Designing a helical minibinder against a DUF6894 domain

How can a pair of helices satisfy a surface that is both greasy and charged? This site, on a DUF6894 domain-containing protein from an unclassified Devosia, mixes aromatic and aliphatic side chains with carboxylates and an arginine across a helix, strands and loops. A binder has to cover the nonpolar groups while compensating polar ones for the water they lose.

Target sequence: MPRFYFDTVENGNVYTDTMGTELSSQIEIPKSASRFLAELAQEFLLLHSGEKLALEVRVRDQFHTVLHVSSVIYLAKNNLLDPQ

Starting minibinder, 69 residues: LSLGERILIMLAEMRVQAREAYAQRLREIEAGADSEADAERLKQEATNDYRQTLLMIHQATLATEKAMQ

Folding the sequences together gives this model.
């Protein structure tokens, strides 16, 4: 019955999970968080404009203790001659 | 298929539909925005809505998988 909250951080902007999800134990957290982080990266790497995308998933318990943090950082430098 | 498996398939379809709706909303904003500042505001709103939808689908997926165990 433990409930966990998956906050997202995108380029420093925090998006708080207010609903949470019941997981049977903390052992499930790294896999769940990694799967969600990978999904976010797939979506926002391709759809977001800019040369830097920093994504983070923070998992909190019901007492607001942060139990897991995972992140990806994408950096690109454009050397395009004639942006269209 | 079990009920849980049918729900997981529905959630996968919802992800595809949400992605397509988001992409369409971004294209509409680019085509119709009154200024660059207005376009950026509308795109930020669309992105926030999409992020919330992805979180809700993720949570439903985890809950369904738990119920199947």
């Amino acid at each position: 019955m433990p409930r966990f909250y998956f906050d997202t951080v995108e380029n420093g902007n925090v998006y708080t999970d207010t609903m949470g999800t019941e997981l049977s134990s903390q052992i499930e957290i790294p896999k769940s968080a990694s799967r969600f982080l990978a999904e976010l990266a797939q979506e926002f790497l391709l759809l977001h404009s800019g040369e830097k995308l920093a994504l983070e998933v923070r998992v909190r318990d019901q007492f607001h203790t942060v139990l897991h943090v995972s992140s990806v950082i994408y950096l690109a430098k454009n050397n395009l001659l004639d942006p269209q | 298929l079990s009920l849980g498996e049918r729900i997981l398939i529905m959630l996968a379809e919802m992800r595809v539909q949400a992605r397509e709706a988001y992409a369409q909303r971004l294209r509409e904003i680019e085509a119709g925005a009154d200024s660059e500042a207005d376009a950026e505001r509308l795109k930020q709103e669309a992105t926030n809505d999409y992020r919330q939808t992805l979180l809700m689908i993720h949570q439903a997926t985890l809950a369904t998988e738990k119920a199947m165990q």

All structures and outcomes here were computed, and none was measured experimentally. Each step made one or more substitutions in the baseline, the best binder up to that point, and was judged against it. Target residues are always labelled as such; all others belong to the binder.

1. For L62N, the model expected binding to hold about steady. On helix 2, L62 only grazed target L23, S32 and R35, whereas asparagine lay against target R35 and hydrogen-bonded to it. Packing of Y22 on target L47 and of L54 on target E43 was lost, perhaps cancelling the gain. The baseline was unchanged.

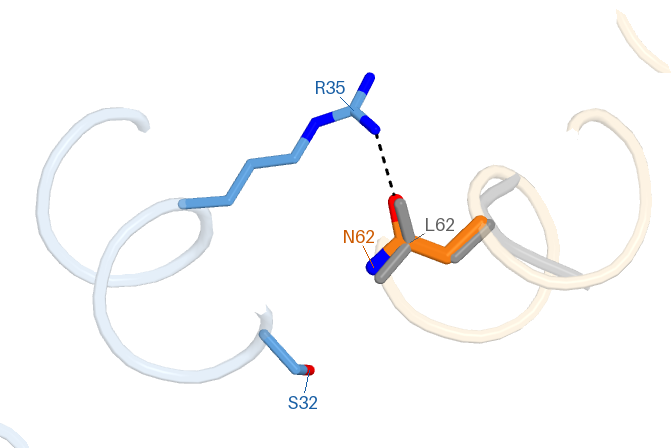
L62N near target S32 and R35, with the old binder laid onto the new pose, the old side chain gray, the new one orange and target residues blue. Here and below, any dashes link polar atoms that lie close in one sampled model; the text goes by what most predictions agree on, which may be fewer bonds.

2. Our calculations indicated that R19N disfavored complex formation. R19, on helix 1, had formed a salt bridge with target E43, which a short, neutral amide cannot reproduce. The variant could not be placed reliably, so its contacts were unknown and this explanation remained tentative. Arginine stayed.

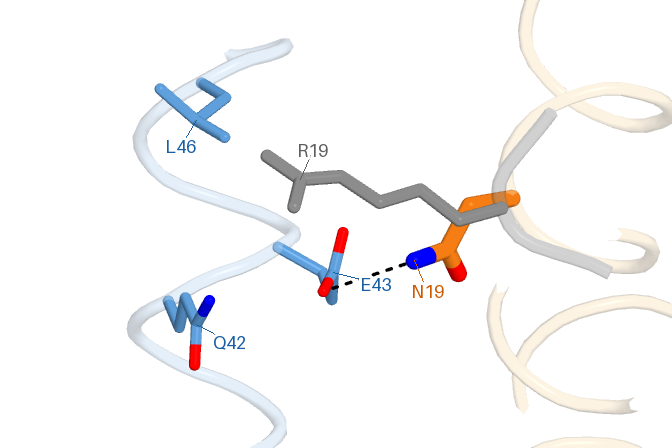
R19N with target Q42, E43 and L46.

3. Given R15K and R51H together, the model expected improved binding. On helix 1, position 15 exchanged a salt bridge with target E39 for packing against target E43. On helix 2, R51 had rested on target T8 and Y15 and paired with target E10; histidine hydrogen-bonded to target T8 and E10 and packed against target Y15 and F44. T47 lost contact with target F44. A compact polar ring may suit this mixed patch, but neither substitution could be credited alone. Both entered the baseline.

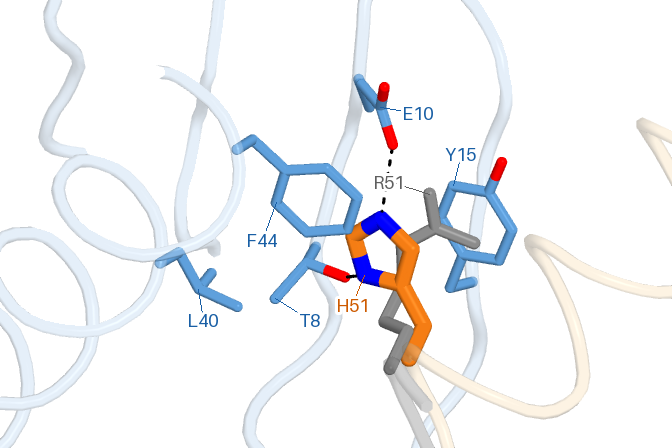
R51H among target T8, E10, Y15, L40 and F44.

4. In silico, R19E was predicted to lower affinity. The salt bridge with target E43 gave way to a close approach of negative charges, which presumably repelled each other. Together with step 2, this suggested that the position benefits from a positive charge. R19 was retained.

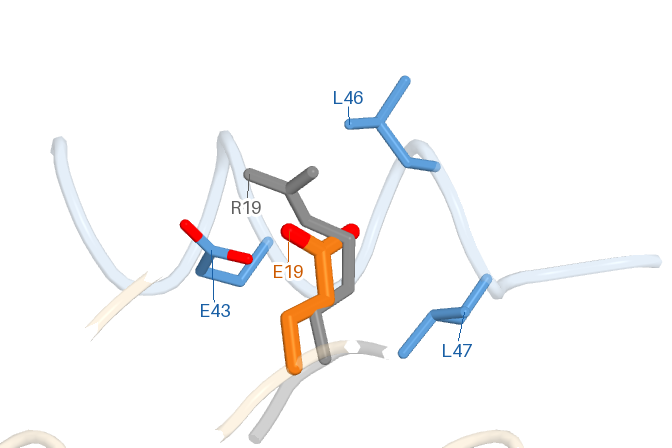
R19E beside target E43, L46 and L47.

5. Consider N48Q, which was predicted to help binding greatly. This helix 2 residue still packed against target Y15, and the longer amide now hydrogen-bonded to the backbone of target T16. Nearby, Q52 gained hydrogen bonds to target D17 and the backbone of target T18, while contact with target L40 passed from L54 to H51. The extra methylene plausibly supplied the reach to engage the target loop. Q48 joined the baseline.

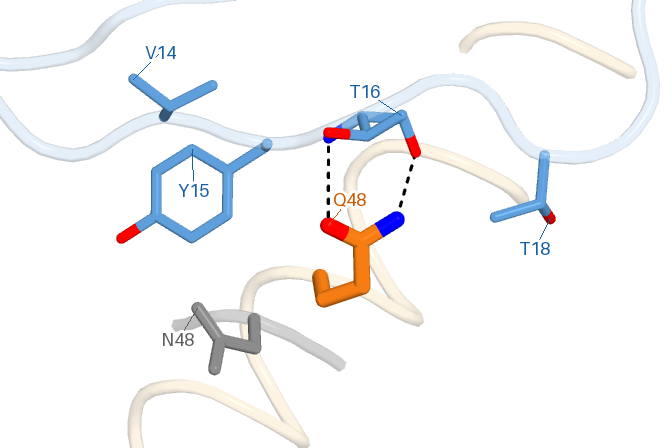
N48Q alongside target V14, Y15, T16 and T18.

6. In the modelled complex, L54F with H58W was a strongly affinity-reducing change. On helix 2, L54 had touched target E43, and phenylalanine added target F36, E39 and L40. Tryptophan packed against target F6, T21, S32 and F36 but lacked histidine's hydrogen bonds to the side chain and backbone of target S32. Hydrogen bonds from H51 to target T8 and from Q52 to target D17 and the target T18 backbone also vanished. Added bulk may have disturbed the polar network, though the individual effects were not separated. Neither substitution was kept.

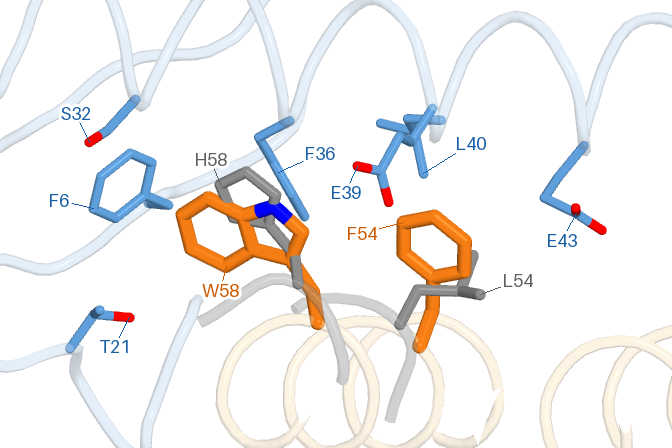
L54F and H58W with target F6, T21, S32, F36, E39, L40 and E43.

7. For Q52L with H58R, the model expected binding to fall sharply. On helix 2, Q52 had hydrogen-bonded to target D17 and T18 and rested on target M19; leucine merely brushed target T16 and T18. R58 still bonded to target S32 and touched target F36, but lost the backbone hydrogen bond and the contact with target R35. H51 also lost its bond to target E10. Depleted hydrogen bonding was a likely cause, with either substitution or both responsible. The baseline stood.

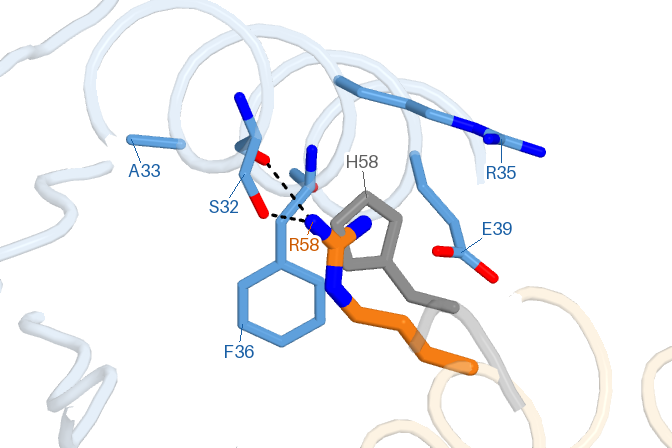
H58R near target S32, A33, R35, F36 and E39.

8. Our calculations indicated that E65K worked against complex formation. E65, late in helix 2, had formed a salt bridge with target R35, while lysine found no lasting partner. Losing that attraction probably explained the decline, and glutamate remained.

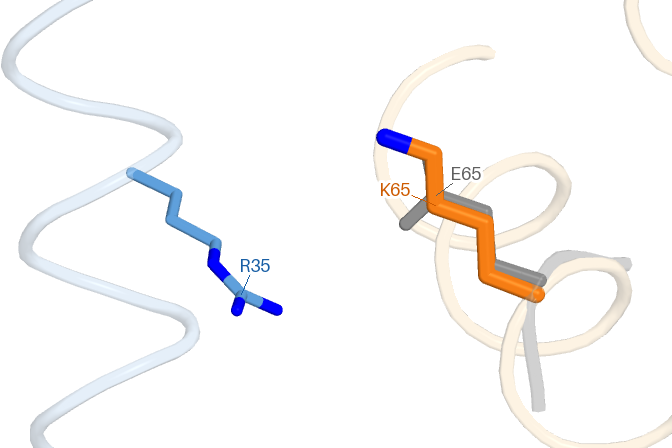
E65K and target R35.

9. Given L55I, the model expected diminished binding. In the middle of helix 2, leucine had packed against target F6, D17 and F36; isoleucine exchanged target F6 for target T8. Despite some new contacts elsewhere, Q48 lost its hydrogen bond to the target T16 backbone and Q52 its bond to target D17. Since these side chains are isomers, the position of the branch evidently mattered more than size. Leucine stayed.

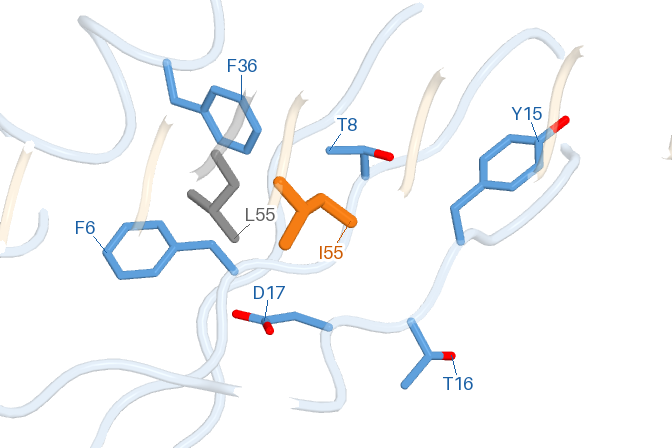
L55I among target F6, T8, Y15, T16, D17 and F36.

10. In silico, L62E was predicted to raise affinity. In this baseline, leucine lay against target S32 and R35. Glutamate hydrogen-bonded to that serine and formed a salt bridge with that arginine. Elsewhere, Q44 gained a hydrogen bond to target N13, while Y50 and H51 lost contact with target F44. The neutral result with asparagine suggested that charge mattered here, although step 1 had used an earlier baseline. E62 was carried forward.

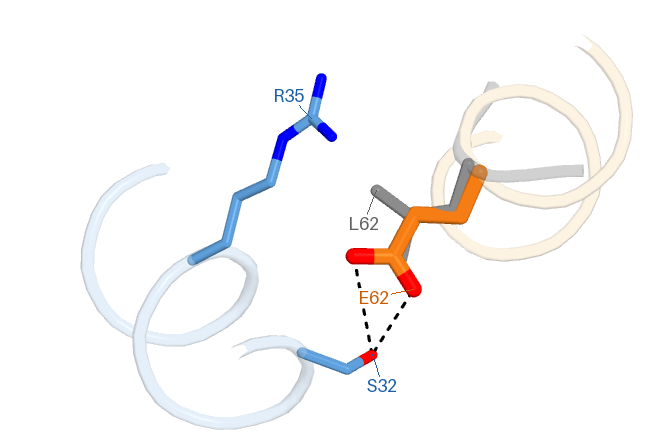
L62E beside target S32 and R35.

11. Consider L54M, which left predicted binding about the same. Methionine preserved leucine's packing against target L40 and E43 and also reached target E39. A flexible nonpolar chain seemed acceptable here, but the added contact brought no clear benefit. The baseline kept leucine.

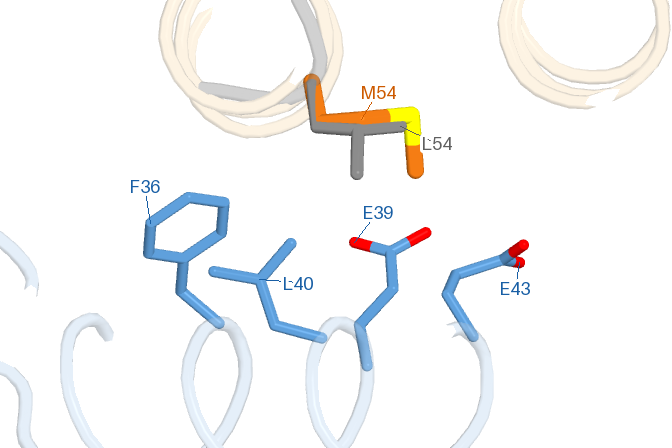
L54M with target F36, E39, L40 and E43.

12. In the modelled complex, Q59I was a roughly affinity-neutral change. Both side chains at this helix 2 position rested on target T21, suggesting that the amide was dispensable. E62 lost its salt bridge with target R35, and the contacts did not explain why that carried no evident cost. Q59 remained.

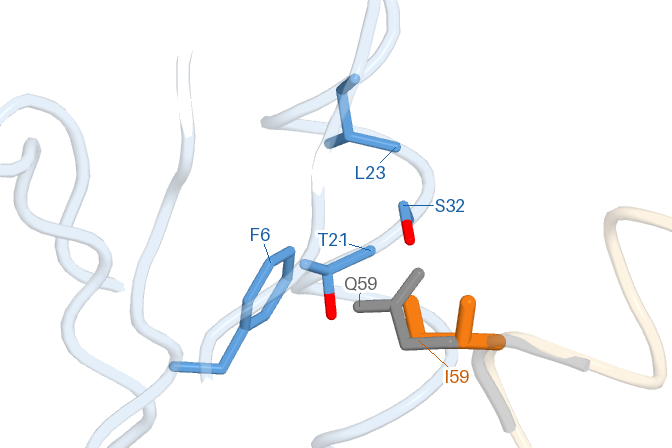
Q59I near target F6, T21, L23 and S32.

13. For Y50V, the model expected binding to fall steeply. Tyrosine had reached from helix 2 to hydrogen-bond with target E43, whereas valine only skimmed target F44. Neighboring contacts shifted too, with H51 gaining target F44 but no longer packing against target E10 and L40. Valine lacks both the ring and the hydroxyl, so either loss could have contributed. Tyrosine was retained.

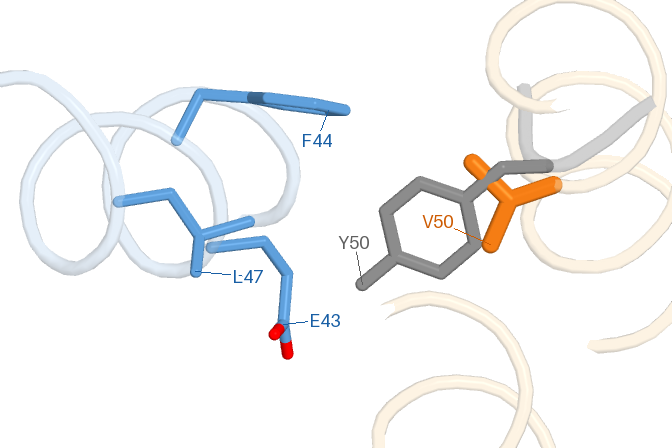
Y50V with target E43, F44 and L47.

14. Our calculations indicated that L26I was essentially neutral toward complex formation. On helix 1, leucine made only glancing contact with target H48, and isoleucine had no persistent partner. This peripheral position probably had little to lose. The baseline was unchanged.

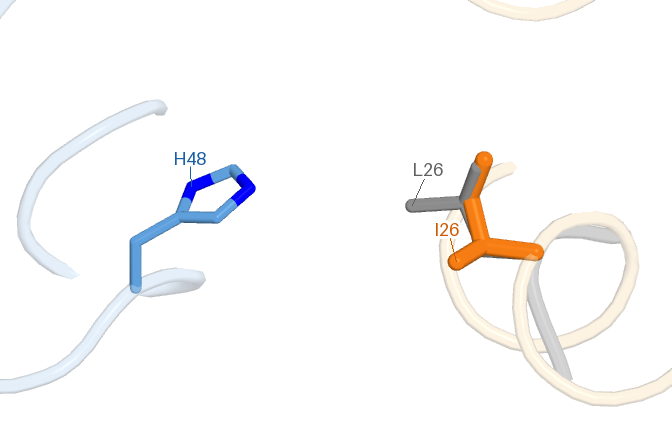
L26I and target H48.

15. Given Q59L, the model expected largely unaltered binding. Leucine sat against target T21 just as glutamine and isoleucine had, supporting the view that this contact tolerates different side chains. Glutamine again stayed.

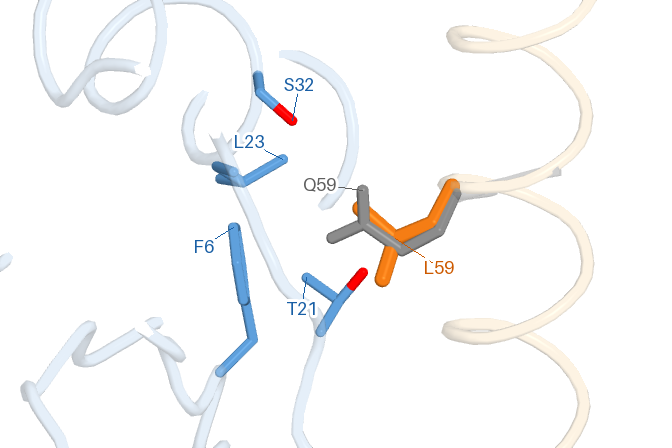
Q59L near target F6, T21, L23 and S32.

16. In silico, Q48F with E65W was predicted to lower affinity. Phenylalanine still packed against target Y15 but could not hydrogen-bond to the target T16 backbone. Tryptophan gave up the salt bridge with target R35 and made no stable contact. Q44 lost its bond to target N13, although K66 gained one to target S24 and Y50 and H51 regained target F44. The polar losses probably outweighed these gains, but the cost could not be divided between the substitutions. Neither was kept.

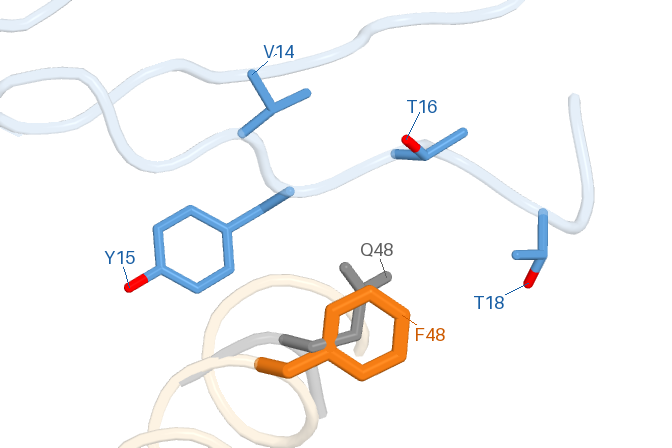
Q48F alongside target V14, Y15, T16 and T18.

The best design overall was the baseline from step 10, carrying R15K, N48Q, R51H and L62E. It was predicted to bind far better than the starting design, and its interface was modelled with confidence.

Final sequence: LSLGERILIMLAEMKVQAREAYAQRLREIEAGADSEADAERLKQEATQDYHQTLLMIHQATEATEKAMQ

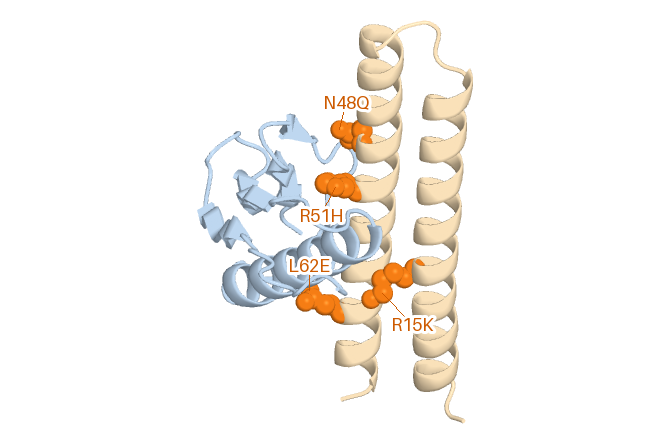
The whole final complex, with the target pale blue, the binder pale orange and side chains that differ from the start as orange spheres.

For this target, the predictions favored a helix 2 that surrounds moderately sized nonpolar residues with well-placed polar groups. Position 48 preferred glutamine, the clearest single gain, which engaged the target loop alongside Q52. Position 50 preferred tyrosine over valine, reaching target E43, and position 55 preferred leucine over isoleucine against target F6 and F36. H51 supplied hydrogen bonds to target T8 and E10, and H58 to target S32, although these positions, like 52, were changed only in pairs. Complementary charges were favored on the flanks: arginine at 19 facing target E43, and glutamates at 62 and 65 facing target R35.

Position 54 accepted leucine or methionine, and positions 26 and 59 tolerated the alternatives tried. The predictions argued against removing the positive charge at 19, reversing the charge at 65, or trading hydrogen-bonding side chains for bulkier or greasier ones, even where that added packing.